# Editing a minibinder against a bacterial DUF1883 protein

The starting design was a 91-residue minibinder, and its target was a bacterial DUF1883 domain-containing protein. All structures and binding effects here are model predictions, so experiments might show something different.

Target sequence: MQFQQYDLGFVQQGSAAEVVLSGNAANVLLLDSNNLNNYRAGRQFRYFGGYVKSSPVRIPIPSSGNWHVVIDLGGMHGSVRTSVRLVN

Starting design: MLPEEVRAKVLELAKELEIEKNADVRVGDIVINLARRPLPPDAEVDNNYGSFFLISIYRYIDGKEFIAGPGLGNLTSEEAADRAAELYKAQ

Folding the sequences together gives this model.
Amino acid sequence: MQFQQYDLGFVQQGSAAEVVLSGNAANVLLLDSNNLNNYRAGRQFRYFGGYVKSSPVRIPIPSSGNWHVVIDLGGMHGSVRTSVRLVN
Amino acid sequence: MLPEEVRAKVLELAKELEIEKNADVRVGDIVINLARRPLPPDAEVDNNYGSFFLISIYRYIDGKEFIAGPGLGNLTSEEAADRAAELYKAQ
Repeated sequence: MQFQQYDLGFVQQGSAAEVVLSGNAANVLLLDSNNLNNYRAGRQFRYFGGYVKSSPVRIPIPSSGNWHVVIDLGGMHGSVRTSVRLVN
Repeated sequence: MLPEEVRAKVLELAKELEIEKNADVRVGDIVINLARRPLPPDAEVDNNYGSFFLISIYRYIDGKEFIAGPGLGNLTSEEAADRAAELYKAQ
């Protein structure tokens, strides 16, 4: 499975993750560290975001903590340029 | 539409949805998205034949799509249907 991961580090509530996708739609998952581990392990996980058809998209950071963005590019096909930044 | 009708619709879609595909259930300005994904390569558990479901919910406001609630991933088809109904009921 092909995906990109951005480690945002510690983030204060009140910020948002701004995600830009070049090309295809993708599943954009904002995950705290525990749920990133669950995602990687094939365990049930909670996320914010979802299937993003147009960019930019802003996903509010729901609480202060360690956050990651996973962009799940749909298996082994396609090349998508992505960027993620925190915005206030 | 009632939450149990949403559940039934999502369950039917999950039976037919191919891996790497998405399907939407639209109810007015609410969209529930069902995605089917292959398991990650390091997965410890396989409860759904090498794949899993994601459920997300969106609302359209003035033609723009807004995330309307938290998503849940690594679901079986029945868990996805239950989650969809739960999210819809909360709207």

The binder's fifth strand lay along a target strand, with binder Gly71 and Gly73 making backbone hydrogen bonds to target Tyr47 and Phe45. From the binder's third strand, Phe52 and Leu54 packed against this aromatic patch. Salt bridges joined binder Arg37 to target Asp72 and binder Asp24 to target Lys53.

## Step 1: P38Y

Binder Pro38, in the second strand, rested against target Met1. Predicted binding improved with P38Y, and this became the working design. Tyr38 met target Met76, while binder Asp42 gained a salt bridge to target Arg40. The larger side chain may have helped, as may removing a proline from a strand.

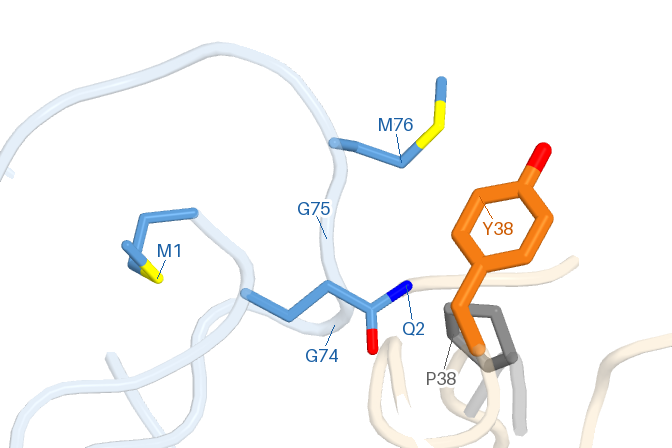
P38Y near target Met1 and Met76, with the old side chain gray, the new one orange and target residues blue. Throughout, dashed lines are the polar contacts of just the one model drawn; the discussion ignores those that don't recur across predictions.

## Step 2: Y58V, P70M and G71Y

Binder Tyr58 hydrogen-bonded to the backbone of target Tyr51, Pro70 touched target Arg46 and Phe48, and Gly71 paired with target Tyr47. Modeling suggested that these edits cost much affinity. Val58 lost contact, Met70 kept the proline's partners, and Tyr71 added packing. Losing the ring at 58 or crowding the paired strand might have hurt, but neither was isolated.

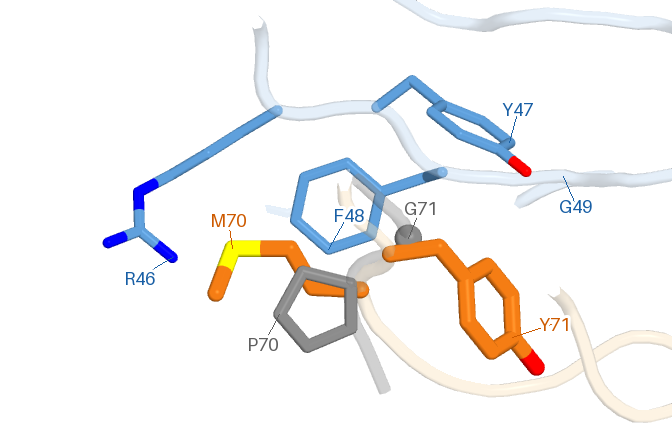
G71Y and P70M beside target Arg46, Tyr47, Phe48 and Gly49.

## Step 3: R37Y

Binder Arg37 held target Asp72 through a salt bridge and a hydrogen bond to its backbone, and touched target Gly74. The predicted effect of R37Y was strongly negative. Tyr37 kept only the glycine contact, suggesting that the charge pairing mattered.

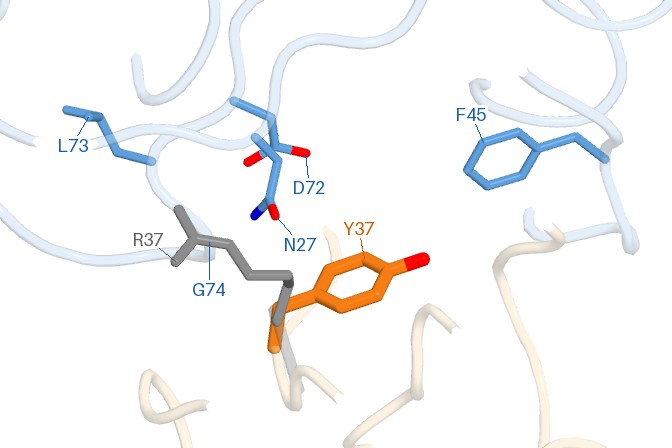
R37Y near target Asp72 and Gly74.

## Step 4: R37F

This edit replaced the same binder arginine, the partner of target Asp72. In the model, R37F seemed highly unfavorable to binding. Phe37 lay against target Asn27, Asp72 and Gly74, but packing apparently could not substitute for the salt bridge and hydrogen bond.

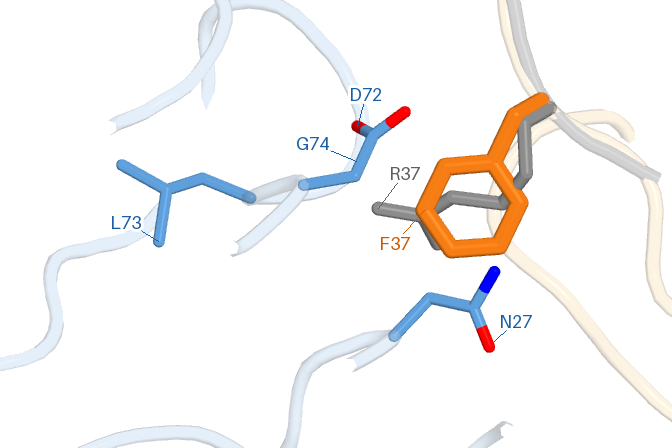
R37F among target Asn27, Asp72 and Gly74.

## Step 5: D42E

Asp42, in a binder loop, formed a salt bridge with target Arg40. The D42E variant roughly kept its predicted affinity and was not adopted. Glu42 made the same bridge, so the loop probably accommodated either length of acid.

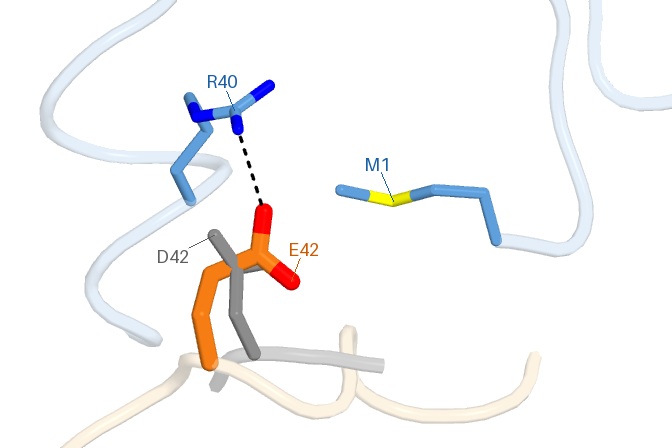
D42E near target Met1 and Arg40.

## Step 6: N22L, D24Q and I55F

Binder Asn22 touched target Tyr51, Asp24 paired with target Lys53, and the backbone of Ile55 bonded to target Tyr47. Predicted binding worsened with these edits. Phe55 kept the backbone bond, but Leu22 and Gln24 had no lasting partners. Those losses were a plausible cause, although binder Leu54 also lost some packing.

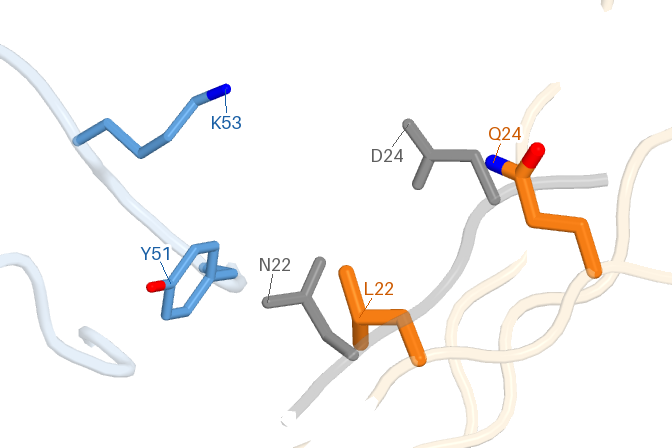
N22L and D24Q beside target Tyr51 and Lys53.

## Step 7: G73F

Binder Gly73 paired backbone to backbone with target Phe45. Modeling suggested a large loss of affinity upon G73F. The complex could not be placed reliably, leaving the new contacts unknown. There may have been no room for a ring where the strands met.

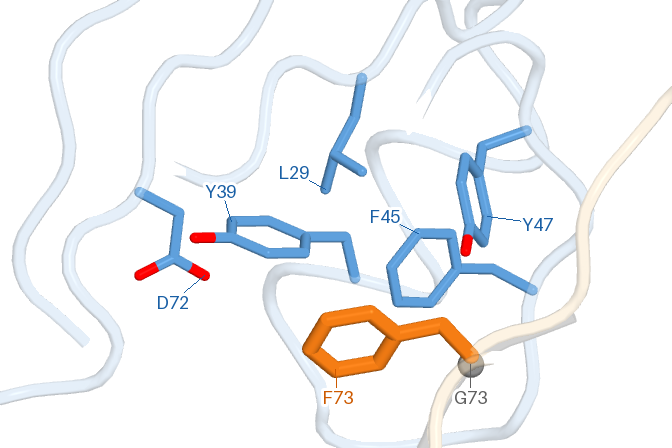
G73F with target Tyr39, Phe45 and Tyr47.

## Step 8: Y38R

Binder Tyr38 leaned on target Met76. The computed effect of Y38R was about neutral, and tyrosine stayed. Arg38 touched target Gln2 instead, perhaps trading one peripheral contact for another.

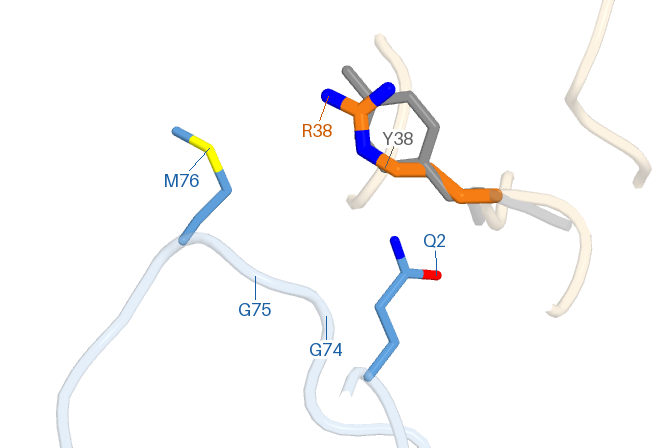
Y38R near target Gln2 and Met76.

## Step 9: R37L, G71S and N74R

Binder Arg37 engaged target Asp72, Gly71 paired with target Tyr47, and Asn74 bonded to the backbones of target Tyr39 and Arg43. Together, the edits seemed very unfavorable to modeled binding. Leu37 touched target Phe45 instead, Ser71 kept the strand pairing, and Arg74 lost the bond to target Arg43. Given steps 3 and 4, the missing salt bridge probably contributed.

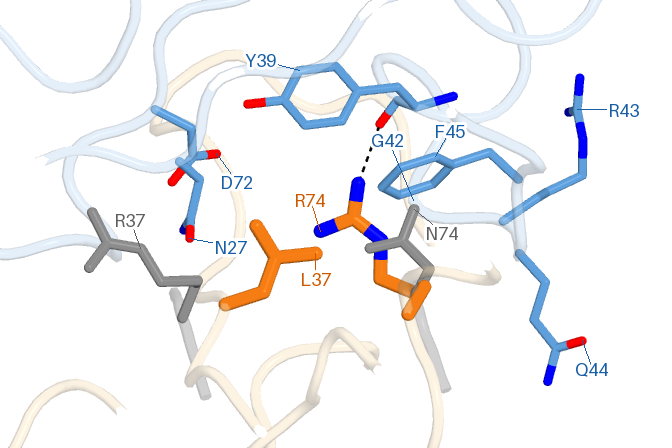
N74R and R37L with target Tyr39, Arg43, Phe45 and Asp72.

## Step 10: Y38N, V45T and Y58E

Binder Tyr38 touched target Met76, Val45 grazed target Ala41 and Gly42, and Tyr58 bonded to target Tyr51. This variant approximately kept its predicted affinity and was set aside. Asn38 and Glu58 made no persistent contacts, and Thr45 remained marginal. The contacts did not explain why so little changed.

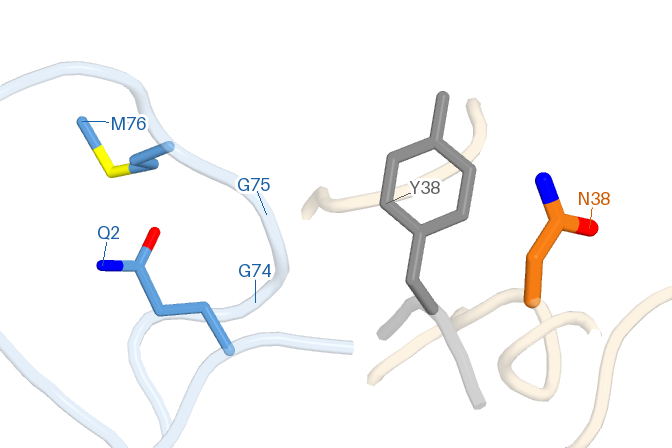
Y38N beside target Gln2, Gly75 and Met76.

## Step 11: N22D

Asn22, in the binder's first strand, lay against target Tyr51. Predicted binding worsened sharply with N22D. Yet Asp22 kept that contact and added a salt bridge to target Lys53, so the contacts offered no explanation. One possibility was the cost of stripping water from a short, charged side chain.

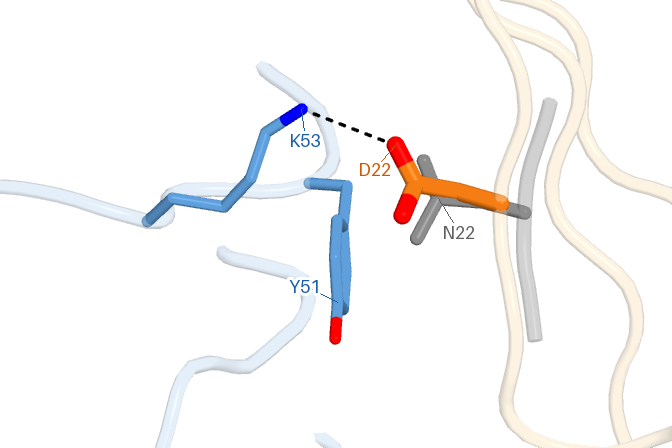
N22D beside target Tyr51 and Lys53.

## Step 12: V45W

Binder Val45 only brushed target Ala41 and Gly42. Modeling suggested that affinity was retained upon V45W, and valine stayed. Trp45 packed against target Ala41 and Arg43 and made a backbone bond to the alanine. Binder Asp42 lost its salt bridge, however, possibly offsetting these gains.

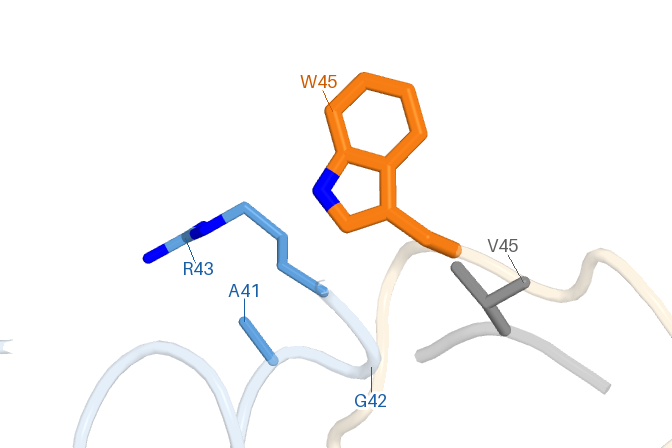
V45W next to target Ala41, Gly42 and Arg43.

## Step 13: R26K, R37W and G73K

Binder Arg26 had no regular target partner, whereas Arg37 held target Asp72 and Gly73 paired with target Phe45. The predicted effect of the edits was strongly negative. No trustworthy pose emerged. The result echoed the single edits at 37 and 73 and said little about 26.

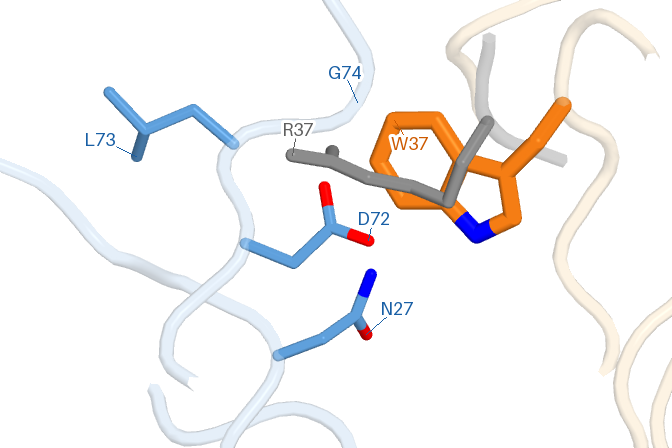
R37W near target Asn27, Asp72 and Gly74.

## Step 14: Y58F

Tyr58, in the binder's third strand, hydrogen-bonded to the backbone of target Tyr51. Y58F appeared favorable to predicted binding and joined the working design. Phe58 packed against target Gly50 and Tyr51, and binder Asn33 also reached that tyrosine. Without its hydroxyl, the ring may have settled more closely onto the target strand.

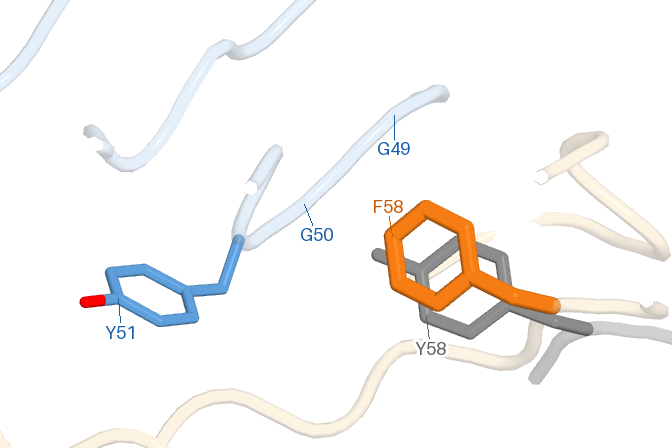
Y58F beside target Gly49, Gly50 and Tyr51.

## Step 15: N74E

Binder Asn74 now bonded to the backbones of target Gly42 and Arg43 and touched target Phe45. The N74E variant lost predicted affinity. Glu74 merely grazed target Gln44, and binder Glu20 lost its contacts too. An amide can donate hydrogen bonds to backbone carbonyls while a carboxylate cannot, which likely mattered here.

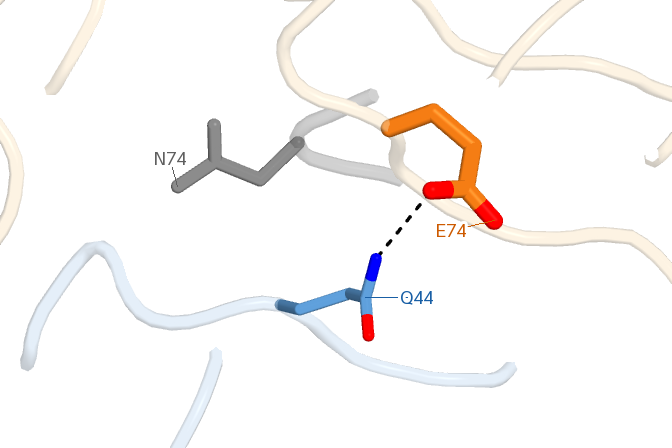
N74E near target Gln44, with the old binder laid onto the new pose.

## Step 16: E20D, N22E and I55V

Binder Glu20 contacted target Gly74 and Gly75, Asn22 touched target Tyr51, and the backbone of Ile55 bonded to target Tyr47. Predicted binding improved, and the edits entered the working design. Asp20 and Val55 preserved the earlier contacts, while Glu22 added a hydrogen bond to target Tyr51. Its reach may have suited the site better than aspartate's did in step 11, but no single edit could be credited.

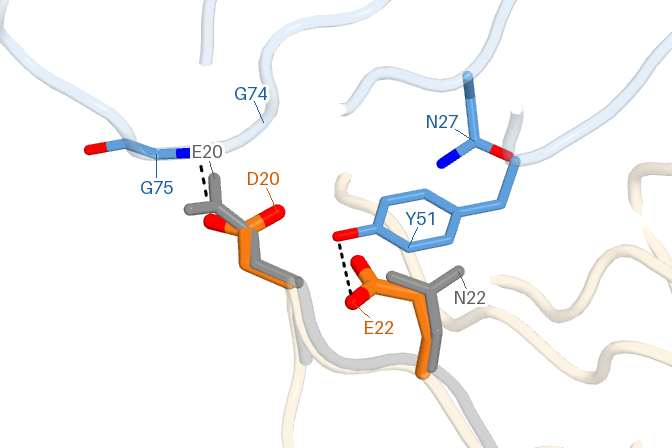
E20D and N22E with target Tyr51, Gly74 and Gly75.

## Step 17: D24E, F52N and V55I

Binder Asp24 paired with target Lys53, Phe52 packed against target Phe45, and the backbone of Val55 bonded to target Tyr47. Modeling suggested a steep loss of affinity upon these edits. Glu24 kept the salt bridge, but Asn52 lost contact and Ile55 scarcely reached the tyrosine. Lost aromatic packing was a plausible cause, though F52N was not tested alone.

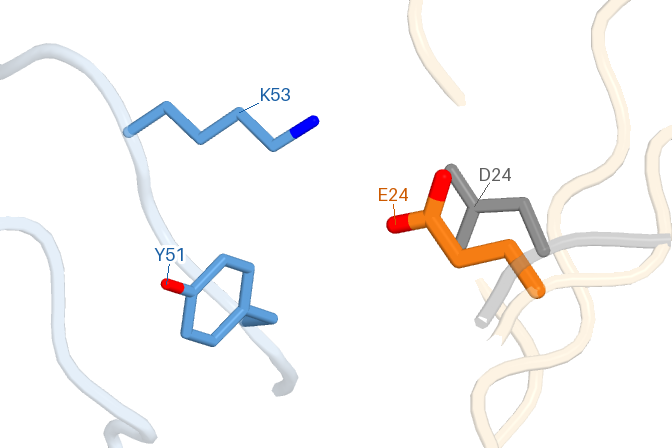
D24E beside target Tyr51 and Lys53.

## What this target wants from a binder

The best design carried E20D, N22E, P38Y, I55V and Y58F, and its predicted binding was far better than that of the starting design.

Final design: MLPEEVRAKVLELAKELEIDKEADVRVGDIVINLARRYLPPDAEVDNNYGSFFLVSIFRYIDGKEFIAGPGLGNLTSEEAADRAAELYKAQ

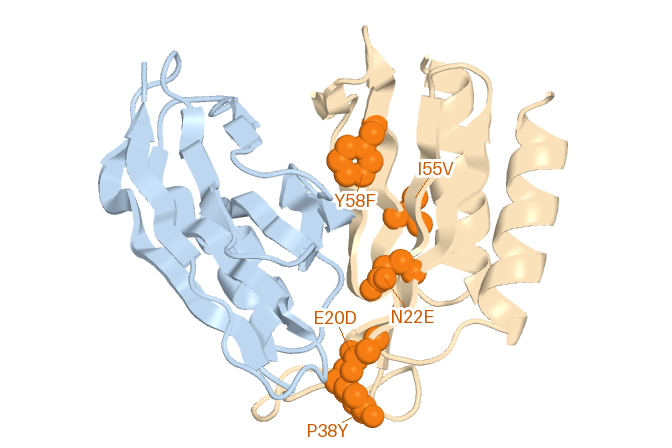
The final complex, with the target pale blue, the binder pale orange and side chains that differ from the start as orange spheres.

The predictions favored a binder strand paired with target Phe45 and Tyr47, with glycine at binder position 73. Glycine also stayed at 71, though it was never edited alone. They favored arginine at binder position 37 opposite target Asp72, and asparagine at 74 against the backbone of the target's Gly42 loop.

Phenylalanine was preferred to tyrosine at binder position 58, over target Gly50 and Tyr51. Grouped edits gave weaker support for binder Phe52 against target Phe45, Glu22 against target Tyr51, and an acid at 24 facing target Lys53. Binder positions 38, 42 and 45 were more tolerant, although tyrosine outranked proline at 38.

The predictions argued against uncharged rings at binder position 37, bulk at 73, glutamate at 74 and aspartate at 22, even where the edit added a contact.